# Fitting a minibinder to a DUF2147 domain

How can a small protein cover greasy side chains while also satisfying the charges and backbone groups around them? That was the problem on this DUF2147 domain-containing protein from Pseudomonadota, where the site combined strands with an exposed hydrophobic loop.

Target: MKNATRATLLALACALLTPAAWAQSAAGTWKTIDDETKQAKALVQISEGADGQLSGRIVKLFNKPDAVCEKCDGANKGKPINGLTIVWGLKKDGEVWNGGEILDPKSGKVYSAKMKLVDGGSKLEVRGFLGVSLLGRTQVWERQ

Starting 64-residue binder: SSPSLFAPRFKSPEEAIKIYREFKRELKKQGLSPKEIAKYIRQFYEVVREQFGNKEVEKELEKQ

Structure prediction before any mutation:
């Protein structure tokens, strides 16, 4: 009787310790890091829409908080970078989100985008690329 | 002000030339139109020009 009770409690404790954290989505608030300077640039809030696509909006700029997207095209030209949607159209494909685009507000350039959770979901690899992934660059964002 | 966070960066002119050969091969696999391929080739040249700032690497790309 006593051994059966201990085994039951240990099984429940193990179930409570199963890693719900490894099931985290890319939704949330992320700190962007410049891969060359290692400086934090912005906070980006990633949201999942009703269609399951991810989008991301800048919610804070650490430097020049009043900067505008001078080089952006179309409706984004001259808009404040703070509040700007910079990533969109990402769909989950196995362990990766792909098929989206990312805007770099400094250059105004739009890249094809893919993302992957790494480091147990605490970091997000964000790759922007032109044509195929070979012509691209990866930034690593940190979950807040 | 720093450059674009997603602008590709090569370790060397030699790496850029190697990746350019692979890039052309991968574009061909995608089944892209000639117009789309031309656009991406121009973008590769722009990346090289922005990073290296001279014509030597671009001239080497033309040989590929």

All structures and binding effects were computed predictions, and none was measured. Each trial changed the baseline, the best design so far. Substitutions were always in the binder, and target residues are labelled as such.

## The binder's N-terminal loop and the target's strands

Trial 1 combined S1->D and F6->A. S1 had grazed target K106, while F6 lay against target I102, Y111, V126, G128 and Q139. The predicted effect was strongly negative. D1 paired with target K41, but A6 packed only on target Y111 and the binder shifted, probably because a methyl could not replace the ring.

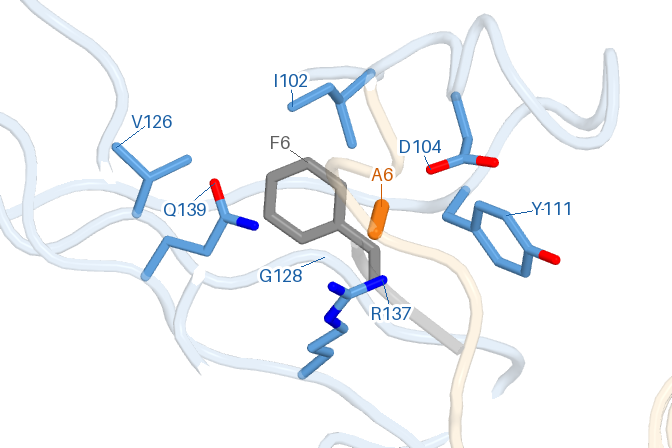
F6->A near target I102, Y111 and V126, with the old side chain gray, the new one orange and target residues blue. Each close-up shows one of several predicted models, with close polar atoms joined by dashes; some don't hold up in repeat predictions, and the text doesn't count them.

Trial 2 tried F6->I in the same pocket, with F23->A removing a ring from target V132 and L135. This was predicted to be harmful. I6 missed target V126 and Q139, and A23 missed V132, suggesting that both fell short.

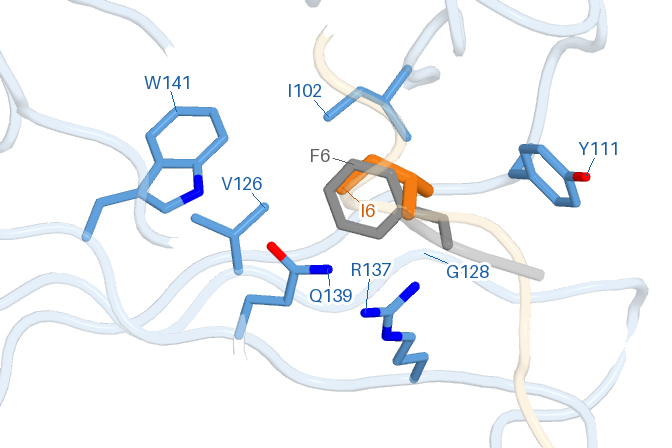
F6->I among target I102, Y111, V126 and G128.

Trial 3 made L5->P and F23->Y. L5 had touched target D34 and Q139 and made backbone hydrogen bonds, while F23 covered target V132 and L135. The pair was predicted to be helpful and became the baseline. Y23 kept its packing and hydrogen-bonded to the backbone of target L130. P5 lost the bond to target D104 but may have stiffened the binder's loop. Either could have supplied the gain.

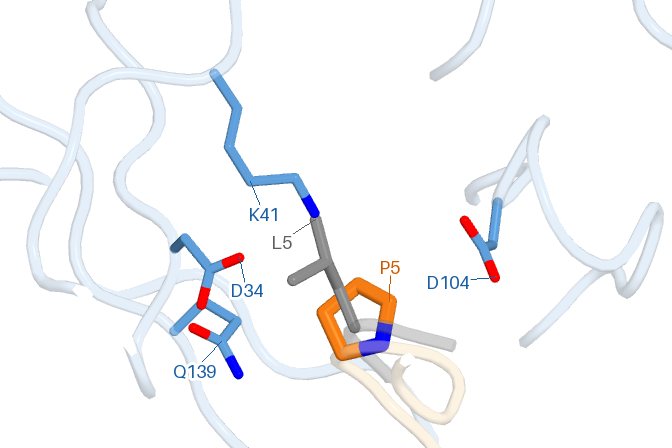
L5->P near target D34, K41, D104 and Q139.

Trial 4 introduced F6->L in the pocket, I19->G beside target L134, and F44->Y against target L135. The predicted effect was very negative. Y44 kept its contact, but L6 missed target V126 and G128, G19 lost touch, and the binder moved. Glycine may also have weakened helix 1.

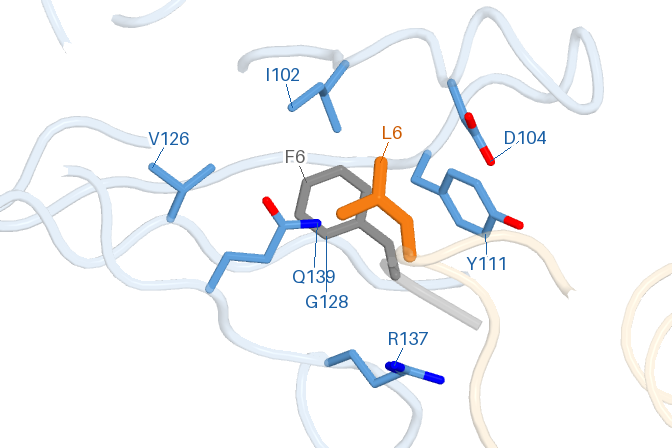
F6->L beside target I102, D104 and Y111.

Trial 5 enlarged the pocket residue with F6->W and added V47->F, where valine had brushed target L130. Together they were predicted to be harmful. W6 reached further, to target R127, R137 and W141, and F47 packed on L130, but P5 came away from target Q139. The combined bulk may have displaced the binder's loop.

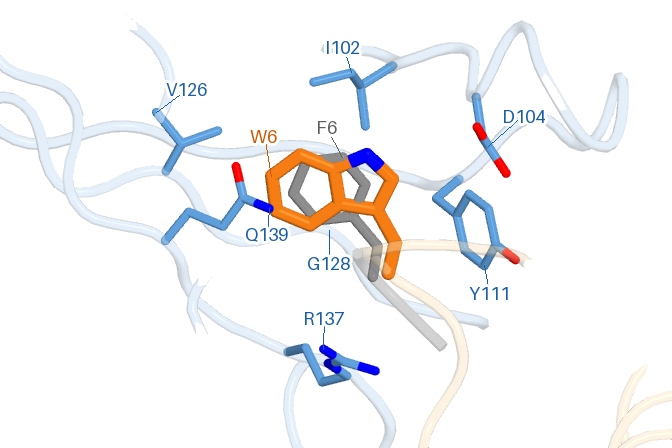
F6->W among target I102, Y111, V126 and R137.

## Helix 1 and the target's hydrophobic loop

Trial 6 made E22->K, Y23->E and E26->N. E22 had skimmed target L134, Y23 had bonded to and covered the target loop, and E26 had rested on target V132. Considerable harm was predicted. K22 and N26 made no lasting contact, and E23 retained only target L135, a likely poor partner for a carboxylate.

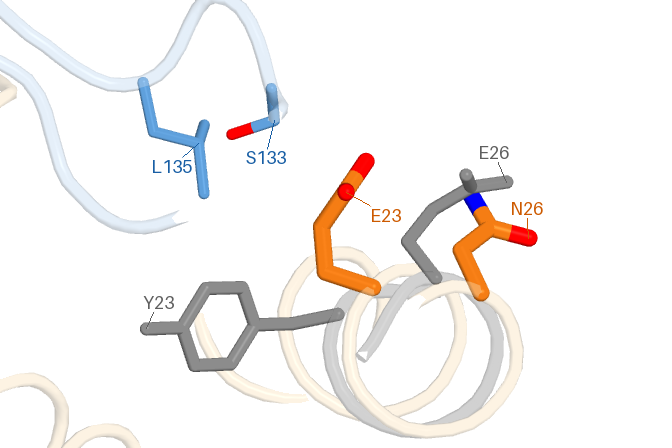
Y23->E and E26->N near target S133 and L135, with the old binder overlaid on the new pose.

Trial 7 paired A7->K with L27->D. A7 had lightly touched target Y111 and R137, and L27 target G131 and V132. The predicted effect was sharply negative. K7's backbone bonded to target R137 and D27 bonded to the backbone of target S133 and L134, but the binder shifted. The new bonds perhaps could not repay stripping water from a charge.

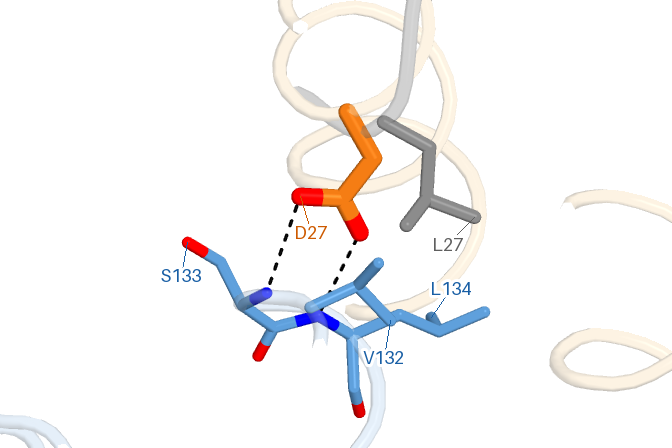
L27->D near target V132, S133 and L134, with the old binder overlaid on the new pose.

## The edges of the interface

Trial 8 tested S1->G, which had been barely in reach of target K106, and E50->S, which had formed a salt bridge with target K109. The pair was predicted to be harmless but no improvement, so the baseline stayed. Neither new residue held a contact, suggesting that this salt bridge contributed little.

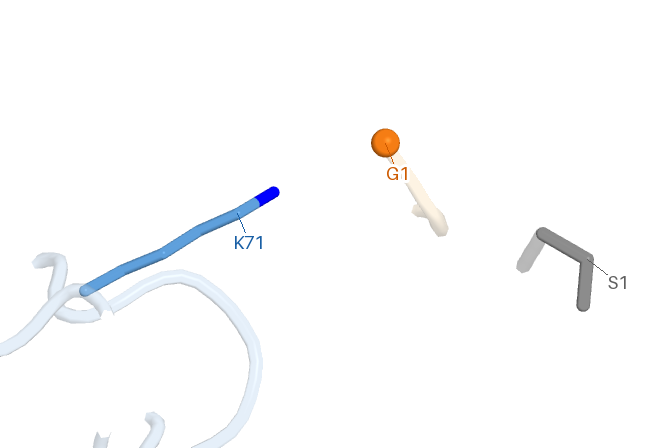
S1->G near target K71, with the old binder overlaid on the new pose.

Trial 9 combined S2->R, P5->T and Y23->W. S2 had grazed target E36 and K106, P5 had packed on target D104 and Q139, and Y23 on the hydrophobic loop. The predicted effect was negative. R2 paired with target D34 and E36, and T5 bonded to target K41. W23 kept the backbone bond but lost packing on target L130 and V132. That loss, or R2's nearness to positive target R137, may have outweighed the gains.

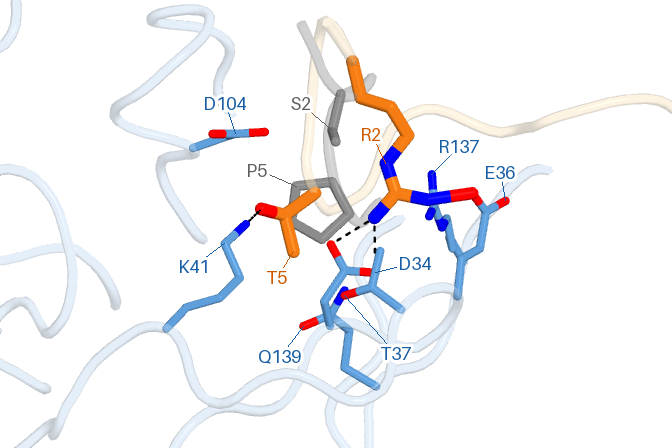
P5->T and S2->R near target D34, E36, K41 and R137.

Trial 10 made P8->M, V47->A and E50->D. P8 had sat on target L135 and G136, V47 near target L130, and E50 against target K109. The set was predicted to be very harmful. M8 traded target G136 for L130, A47 lost contact, and D50 hardly reached K109. Given trial 8, lost proline rigidity or altered packing seemed likelier causes than the broken salt bridge.

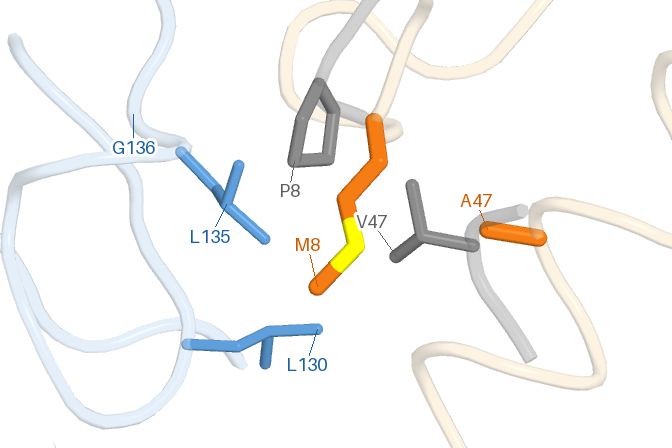
P8->M and V47->A near target L130, L135 and G136.

## Where the loops and helices met

Trial 11 joined Y23->N, at the ring bonded to target L130, with Q30->E, which lay on target V132. A large negative effect was predicted. E30 kept its contact, but N23 touched only target L135 and was presumably too short to replace tyrosine.

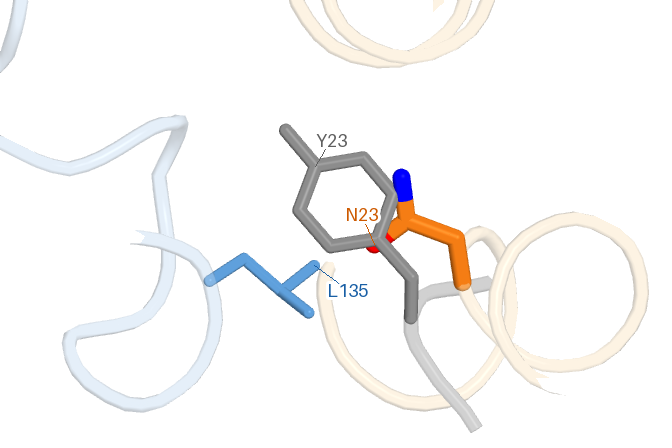
Y23->N near target L135, with the old binder overlaid on the new pose.

Trial 12 introduced A7->H, L32->F and Q43->A. A7 had brushed target Y111 and R137, L32 had no stable contact, and Q43 had packed on target L130. The predicted effect was positive, and all three entered the baseline. F32 met target G131 and L27 settled on target V132, while H7 and A43 made only glancing contact and E50's salt bridge disappeared. Better cover of the target loop was a plausible cause, though no substitution was isolated.

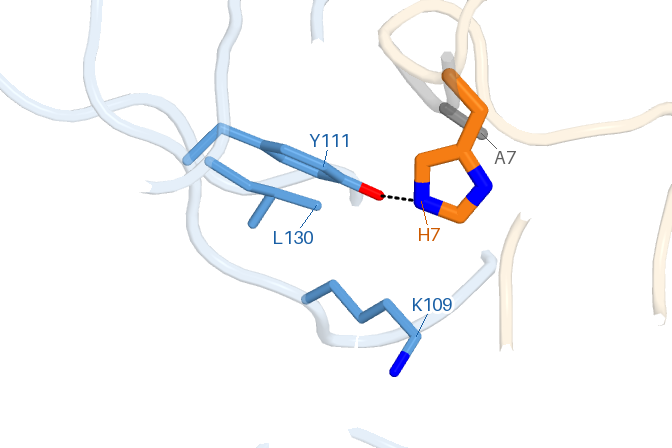
A7->H near target K109, Y111 and L130.

Trial 13 made S4->R, F6->G and H7->Y. S4 had hydrogen-bonded to target Y111, F6 had filled the pocket, and H7 had skimmed its rim. These were predicted to be highly harmful. Y7's backbone bonded to target R137, but R4 lost contact and G6 left the pocket empty, probably unmooring the binder's loop.

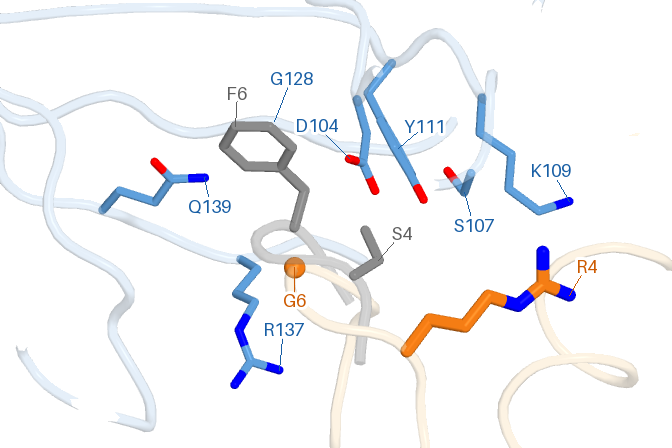
F6->G and S4->R near target D104, Y111 and R137.

Trial 14 tried Y23->L and F44->W, both at rings touching target L135. The predicted effect was negative. Both replacements kept that contact, but L23 lost target V132 and could not bond to the L130 backbone, a likely cost.

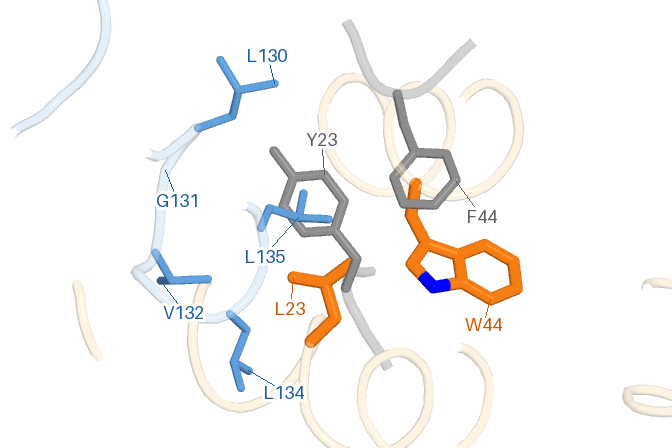
Y23->L and F44->W near target L130, V132 and L135.

Trial 15 combined Y23->F, F32->Q and A43->W, at residues that had respectively bonded to target L130, packed on G131 and grazed L130. The result was predicted to be very harmful. W43 gained packing on target L130 and G131, but F23 lacked the bonding hydroxyl and Q32 lost contact. The added bulk apparently could not compensate.

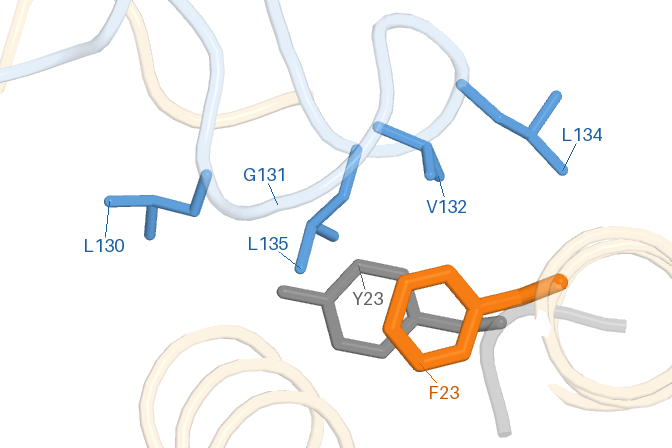
Y23->F beside target L130, V132 and L135.

Trial 16 made P3->V, F10->H and L27->K. P3 had no persistent contact, F10 had rested on target L135, and L27 on target G131 and V132. The predicted effect was strongly negative. None of the replacements held the target, and Y23 lost its hydrogen bond. More polar side chains probably disrupted the hydrophobic face.

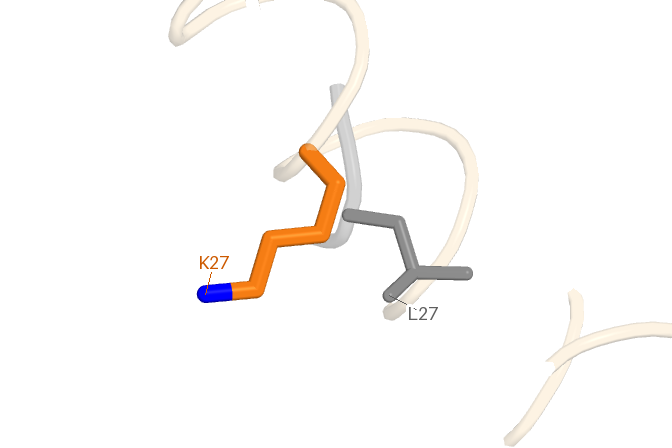
L27->K, with the old binder overlaid on the new pose and no target residue close enough to draw.

Trial 17 paired F6->W in the pocket with I19->L beside target L134. This was predicted to be helpful and became the baseline. W6 added packing on target R127 and a backbone bond to R137, L19 stayed on L134, and V47 reached target L135. Unlike in trial 5, P5 kept hold of target Q139, so tryptophan's value may have depended on its surroundings.

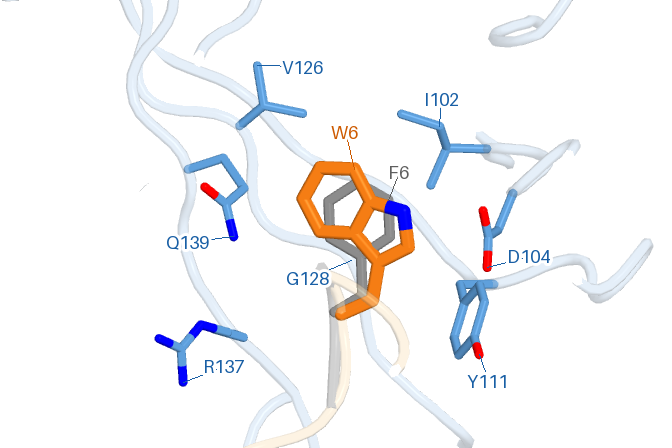
F6->W against target I102, Y111, V126 and R137.

## The whole interface

Trial 17 gave the best design, predicted to be far better than the start and with a confidently modelled interface. It carried L5->P, F6->W, A7->H, I19->L, F23->Y, L32->F and Q43->A.

Final binder: SSPSPWHPRFKSPEEAIKLYREYKRELKKQGFSPKEIAKYIRAFYEVVREQFGNKEVEKELEKQ

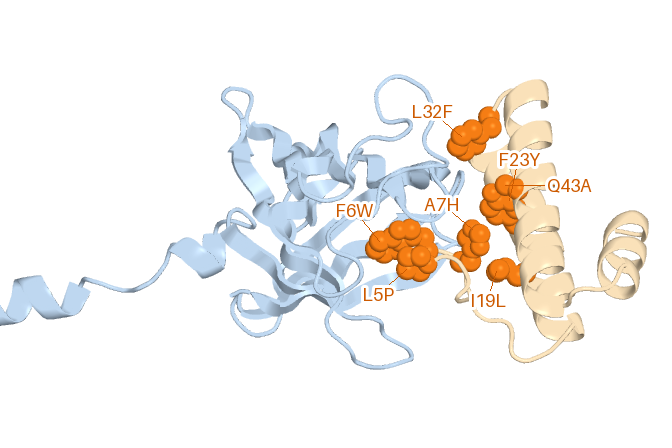
The final complex, with the target pale blue, the binder pale orange and changed side chains as orange spheres.

Most substitutions were tested in groups, so individual preferences remained inferences. The predictions favored a large aromatic at binder position 6, over target I102, Y111, V126 and G128. Around it, they favored S4 bonding to target Y111, prolines at 5 and 8, and backbone bonds to target R137 and Q139.

At the target's L130–L135 loop, they favored tyrosine at binder position 23, offering both a ring and a bond to the L130 backbone, surrounded by hydrophobic side chains at 10, 19, 27, 32, 44 and 47. They disfavored shrinking position 6, placing charges at 23 or 27, and trading hydrophobic cover for peripheral salt bridges.